Engineer: The target is the DNA repair protein RadC from Gammaproteobacteria, possibly a single domain of it.

Target sequence: MDAPERLMPREKMLKSGIGSLTDVELLALFLRTGVPGKDVMALAHETLQRSGSLYGLLSADFAQFRGTGIGIAKYAQLKGIAELARRYYKARNDEGKRVVEPGNDA

Starting minibinder: SNERMQILIPRLIRKVERAVILIIELEENKNDPEKRERLKREATEAFAEYDEVGDQLDEVEAEEEREEAAQ

Modelled complex:
Amino acid sequence: MDAPERLMPREKMLKSGIGSLTDVELLALFLRTGVPGKDVMALAHETLQRSGSLYGLLSADFAQFRGTGIGIAKYAQLKGIAELARRYYKARNDEGKRVVEPGNDA
Amino acid sequence: SNERMQILIPRLIRKVERAVILIIELEENKNDPEKRERLKREATEAFAEYDEVGDQLDEVEAEEEREEAAQ
């Protein structure tokens, strides 16, 4: 029984697109590493399950992550990622997406 | 200390922003094999840079924890 853990979220994203990732896989993509005794997928799963949702996770206070392997650096990047996602969707809707025509230019 | 984190955190955010933009461009260019290959290479590089900055942040945090434990 082999461990097919070589299928990391980045490889899945590159092969099948970002939309193919589960919330756990997406979180693992940004966490980068696990902690001793717990790989990044397990860390992402437990962190998401404890928070109840991506919204709950990104809204949590740092104190709620004590003992989970999420230190101040990972916490800060999670908060930054939430802001980047908001800004990206706004930019796509307001400027970049509006100027993109249906693909019929020759 | 905190100065190193204040430098590294914005850098980390910029690295992940680049990676996310490249991922979205991959989704928008499924029918252009040559551009897709370039975008995959660029996304892989962007994530490697994200990892490098993230590892630096983790090291700064670990150093601060060791210093506090030694006091």

Analyst: Every structure and outcome here is computed, not measured.

Engineer: Is changing the binder's leucine 12 to alanine likely to strengthen binding?

Analyst: No, it's probably neutral. Leu12, in the first helix, rests against the target's Gln77, which alanine hardly reaches. That packing seems dispensable, and the starting design remains the baseline.

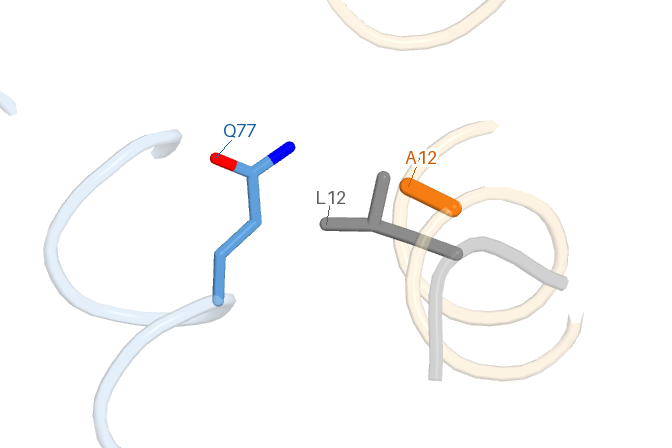
Leucine 12 to alanine beside Gln77, with the old side chain gray, the new one orange and target residues blue. Only one of the repeated predictions is pictured each time, with dashes for its possible hydrogen bonds; the text goes by what most predictions agree on, which may be fewer bonds.

Engineer: Is the binder predicted to be worse after valine 16 to glutamine plus glutamate 17 to alanine?

Analyst: No, it's predicted to bind better, and becomes the baseline. Gln16 keeps valine's contact with the target's Phe30, adds Gly80 and hydrogen-bonds to the backbone of Gln77. Ala17 meets the target's Leu84, as glutamate does. The new bond may help, but the changes come together, so neither gets sole credit.

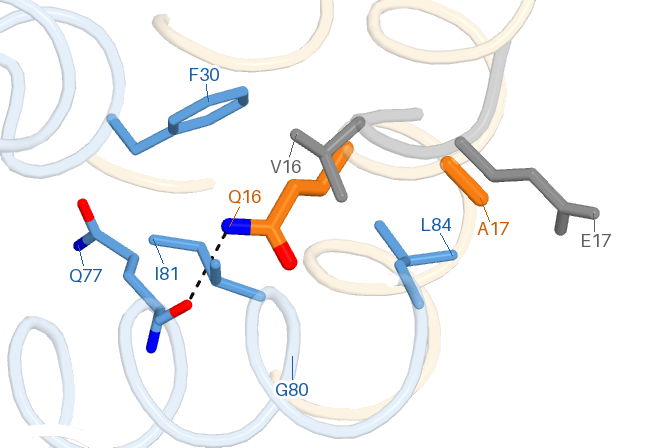
Valine 16 to glutamine and glutamate 17 to alanine, with the target's Phe30, Gln77, Gly80 and Leu84.

Engineer: Is isoleucine 23 to lysine with glutamate 28 to aspartate an upgrade?

Analyst: No, it's a large predicted downgrade, with no reliable binding arrangement. Ile23 lies against the target's Met13 and Ile18, while Glu28 has no consistent contact. A charge on that greasy patch is the likelier culprit, though this variant doesn't isolate it.

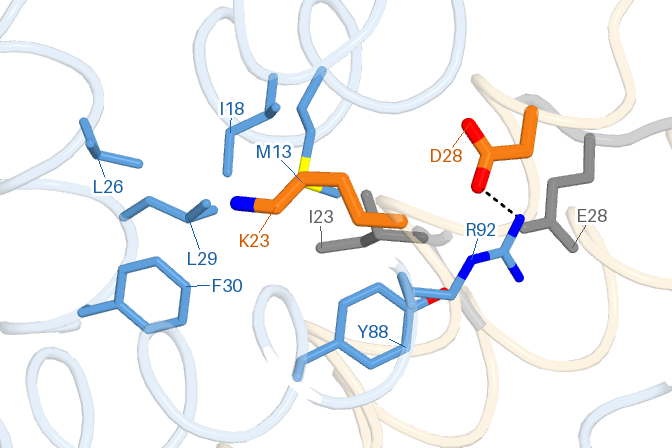
Isoleucine 23 to lysine and glutamate 28 to aspartate, with the target's Met13 and Ile18.

Engineer: Does aspartate 51 to serine plus glycine 54 to leucine reduce affinity?

Analyst: Yes, predicted affinity falls sharply, and the binder's placement becomes uncertain. In the baseline's second helix, Asp51 forms a salt bridge with the target's Arg10, and Gly54's backbone hydrogen-bonds to its Arg32. Lost charge, added bulk or both could be responsible.

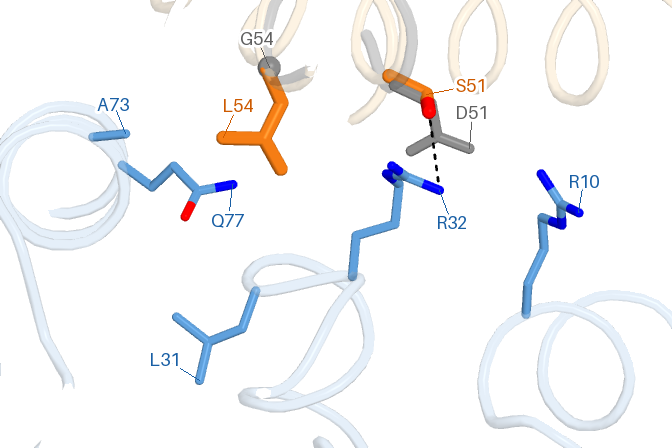
Aspartate 51 to serine and glycine 54 to leucine, with the target's Arg10 and Arg32.

Engineer: Tell me whether leucine 26 to alanine leaves binding better or worse.

Analyst: Far worse, by prediction. Leu26 only grazes the target's Leu14, so losing that contact explains little. Elsewhere, the binder's Lys40 gains a backbone bond to Leu14, but its Val20 and Tyr50 leave the target's Leu84 and Phe30. Leucine may brace the binder's helices, so the baseline keeps it.

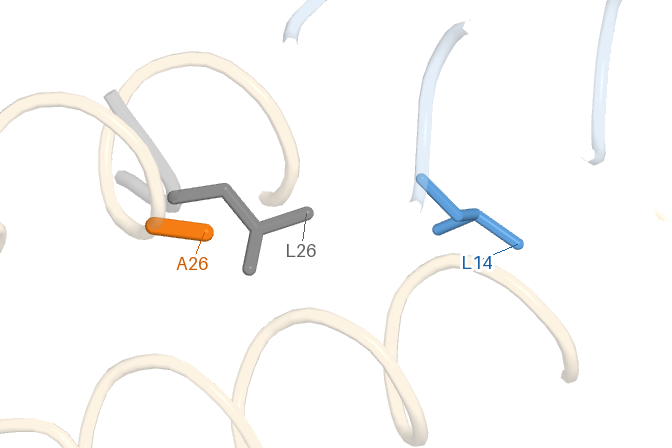
Leucine 26 to alanine, with the target's Leu14.

Engineer: Is glycine 54 to methionine with leucine 57 to alanine likely to strengthen binding?

Analyst: No, it probably weakens it. Met54 trades glycine's backbone bond for packing on the target's Arg32, Ala73 and Lys74, while Ala57 nearly loses leucine's contact with Ala73. Despite some gains elsewhere, the binder's Leu12 loses its packing and Glu27 its hydrogen bond, suggesting a shifted fit.

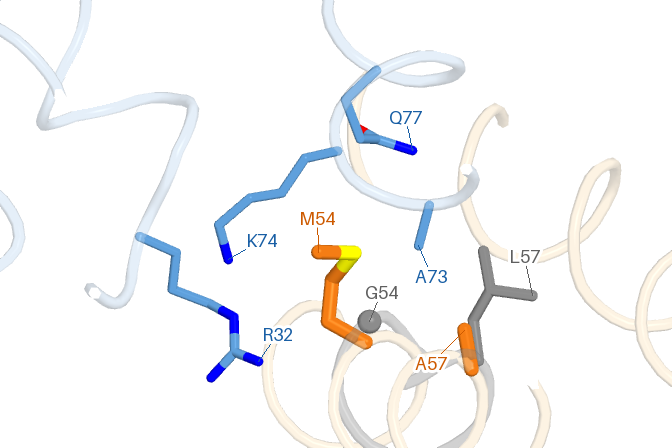
Glycine 54 to methionine and leucine 57 to alanine, with the target's Arg32, Ala73 and Lys74.

Engineer: Is the binder worse after phenylalanine 47 to valine?

Analyst: No, it's expected to bind about the same. Phe47 covers the target's Arg10, Met13 and Leu29, and valine reaches only Arg10. The ring appears unnecessary, but with no gain, the baseline keeps it.

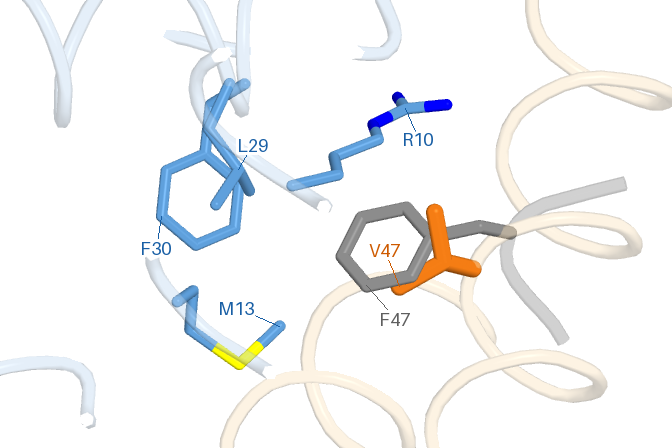
Phenylalanine 47 to valine, with the target's Arg10, Met13 and Leu29.

Engineer: Is phenylalanine 47 to tyrosine an upgrade?

Analyst: No, it's a steep predicted downgrade. Tyrosine keeps the target's Arg10 and Met13 but loses Leu29, and the binder's Gln16 and Tyr50 both come off the target's Phe30. Since valine is tolerated, the added hydroxyl probably fits poorly in this largely nonpolar spot.

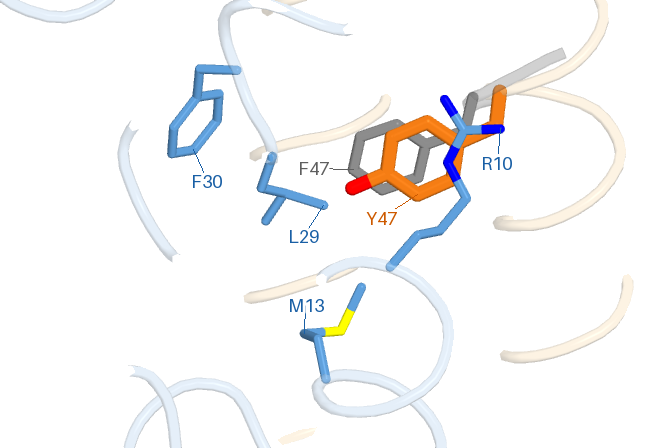
Phenylalanine 47 to tyrosine, with the target's Arg10, Met13, Leu29 and Phe30.

Engineer: Does glutamine 16 to leucine reduce affinity?

Analyst: Yes, it's predicted to. Leucine contacts the target's Phe30, Ile81 and Leu84 but cannot make glutamine's bond to the Gln77 backbone, and the binder's Val20 loses Leu84. A polar tip seems worth more here than extra hydrophobic surface, so Gln16 stays.

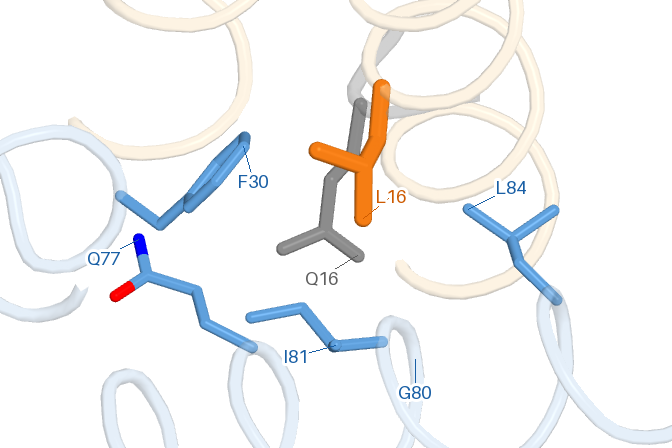
Glutamine 16 to leucine, with the target's Phe30, Gln77, Ile81 and Leu84.

Engineer: Tell me whether alanine 19 to valine leaves binding better or worse.

Analyst: Better, as modelled, so it joins the baseline. Ala19 has no lasting target contact, whereas valine just brushes the target's Phe30. It may fill a small gap, though so light a touch is an incomplete explanation.

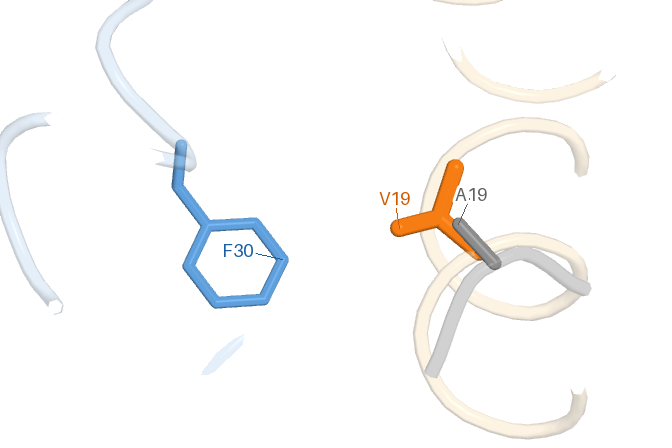
Alanine 19 to valine, with the target's Phe30.

Engineer: Is glutamate 27 to glutamine with glutamate 61 to serine likely to strengthen binding?

Analyst: No, it probably weakens it. Gln27 still lies against the target's Ile18 but loses the bond to its backbone. Ser61 gives up glutamate's packing on the target's Gly71 and Ile72, and its bond to the Ile72 backbone. Each end of the interface loses an anchor, and either loss could matter.

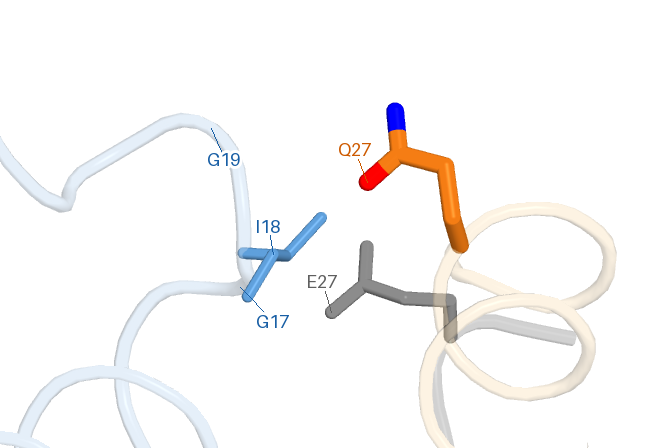
Glutamate 27 to glutamine, with the target's Gly17, Ile18 and Gly19.

Engineer: Is the binder worse after alanine 43 to lysine?

Analyst: Yes, it's predicted to bind much worse. Ala43 skims the target's Leu14, and lysine presses against it. Contact increases, but a long, charged side chain probably suits this close, hydrophobic spot badly.

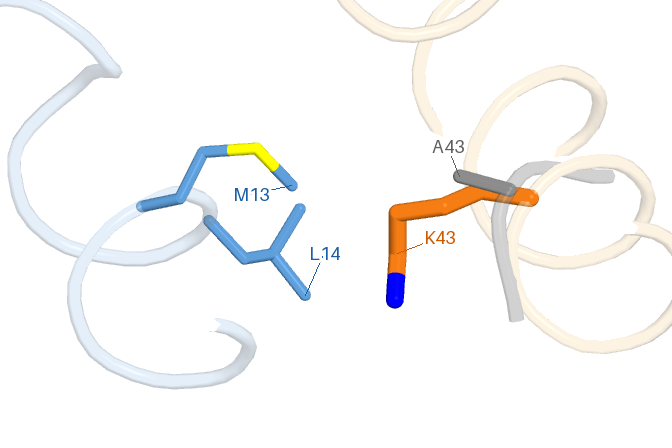
Alanine 43 to lysine, with the target's Met13 and Leu14.

Engineer: Is isoleucine 9 to tyrosine an upgrade?

Analyst: No, it's a predicted downgrade. Ile9 lightly touches the target's Ile72 and Ala76. Tyrosine packs against both, and the binder's Leu12 also reaches Ala76. These added contacts don't account for the decline.

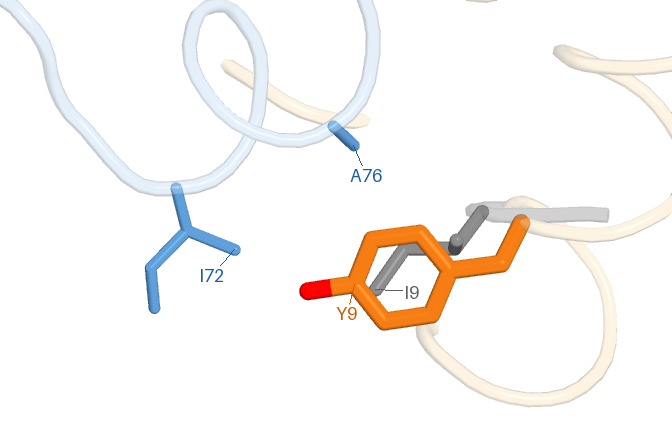
Isoleucine 9 to tyrosine, with the target's Ile72 and Ala76.

Engineer: Does tyrosine 50 to tryptophan reduce affinity?

Analyst: No, it raises predicted affinity and enters the baseline. Tyr50 packs against the target's Phe30, Arg32 and Gln77, hydrogen-bonding to Gln77 and the Phe30 backbone. Tryptophan loses both bonds but keeps the packing and takes over the target's Leu29 from the binder's Phe47. The binder's Asp51 also gains a salt bridge to Arg32. Broader coverage apparently outweighs the lost bonds.

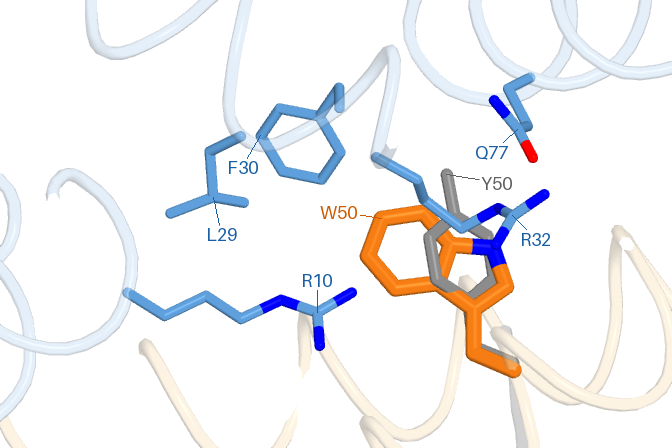
Tyrosine 50 to tryptophan, with the target's Leu29, Phe30, Arg32 and Gln77.

Engineer: Tell me whether glycine 54 to isoleucine leaves binding better or worse.

Analyst: Much worse, by prediction. Gly54 now barely meets the target's Arg32 and Ala73. Isoleucine pushes against Arg32 and Gln77, and although new hydrogen bonds appear, the binder's Ile9, Leu12 and Ile13 lose the target's Ile72, Ala73 and Ala76, respectively. Bulk probably props the surfaces apart, which also fits the leucine and methionine variants.

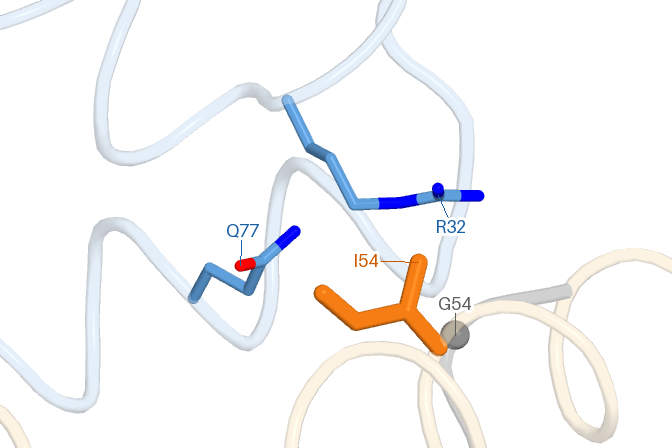
Glycine 54 to isoleucine, with the target's Arg32 and Gln77.

Engineer: Is arginine 36 to glutamine likely to strengthen binding?

Analyst: No, it's probably neutral, so the baseline stands. Arg36 hydrogen-bonds to the backbone of the target's Leu14. Glutamine loses that contact, but the binder's Lys40 takes up a bond to the same backbone, perhaps compensating.

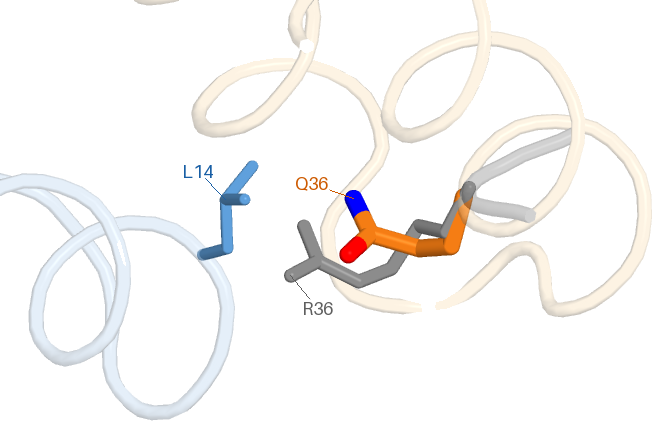
Arginine 36 to glutamine, with the target's Leu14.

Engineer: Is the binder worse after leucine 12 to phenylalanine?

Analyst: Yes, it's expected to bind far worse. Leu12 now sits against the target's Ala73 and Gln77, and the ring swaps Ala73 for Arg32. The binder's Ile9, Ile13 and Gln16 lose the target's Ile72, Ala76 and Phe30, respectively. Given the neutral alanine variant, this position seems to tolerate shrinking but not a bulky ring.

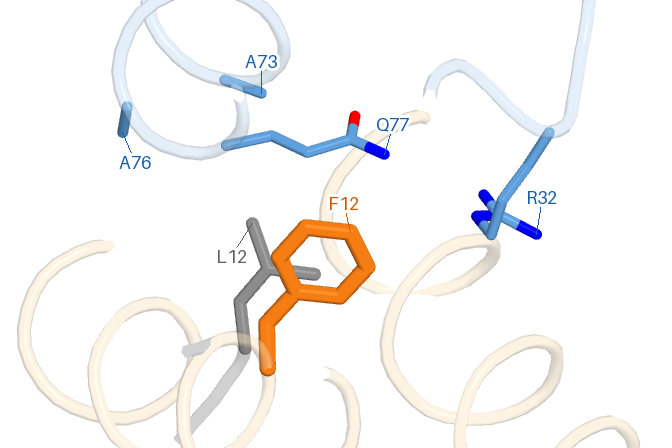
Leucine 12 to phenylalanine, with the target's Arg32, Ala73, Ala76 and Gln77.

Engineer: Is lysine 40 to arginine an upgrade?

Analyst: No, it's a predicted sideways move, and lysine stays. Both long, positive side chains lie against the target's Leu14, so they seem interchangeable.

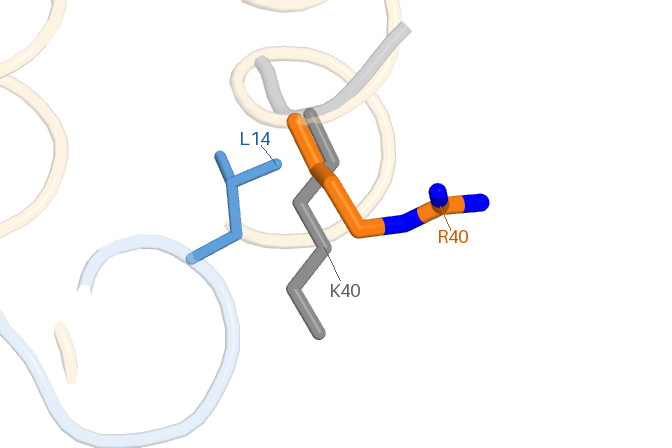
Lysine 40 to arginine, with the target's Leu14.

Engineer: Which design is best overall?

Analyst: The one carrying valine 16 to glutamine, glutamate 17 to alanine, alanine 19 to valine and tyrosine 50 to tryptophan. It's predicted to bind far better than the start, with a confidently modelled interface.

Final sequence: SNERMQILIPRLIRKQARVVILIIELEENKNDPEKRERLKREATEAFAEWDEVGDQLDEVEAEEEREEAAQ

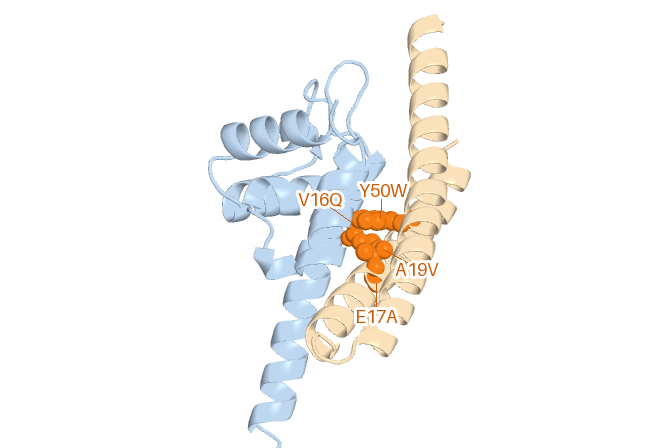
The final complex, with the target pale blue, the binder pale orange and side chains that differ from the start as orange spheres.

Engineer: What does this target want from a binder?

Analyst: The predictions favor surrounding the target's Phe30 with the binder's Trp50, Val19, Val20 and Gln16, the last also bonding to the target's Gln77 backbone. They favor hydrophobic Ile23 and Leu26 beside the target's Met13, and a nonpolar residue at binder position 47.

The best model also pairs the binder's Asp51 with the target's Arg6, Arg10 and Arg32, and Asp55 with Arg32, while the binder's Glu27 and Glu61 hold target backbone at either end. None of these acids is changed alone, so their individual worth is uncertain.

On the binder, the predictions argue against bulk at 54, aromatic rings at 9 and 12, tyrosine at 47, alanine at 26, and lysine at 43 and probably 23. Positions 36 and 40 allow some freedom, but where the surfaces already fit closely, added contact often comes with weaker predicted binding.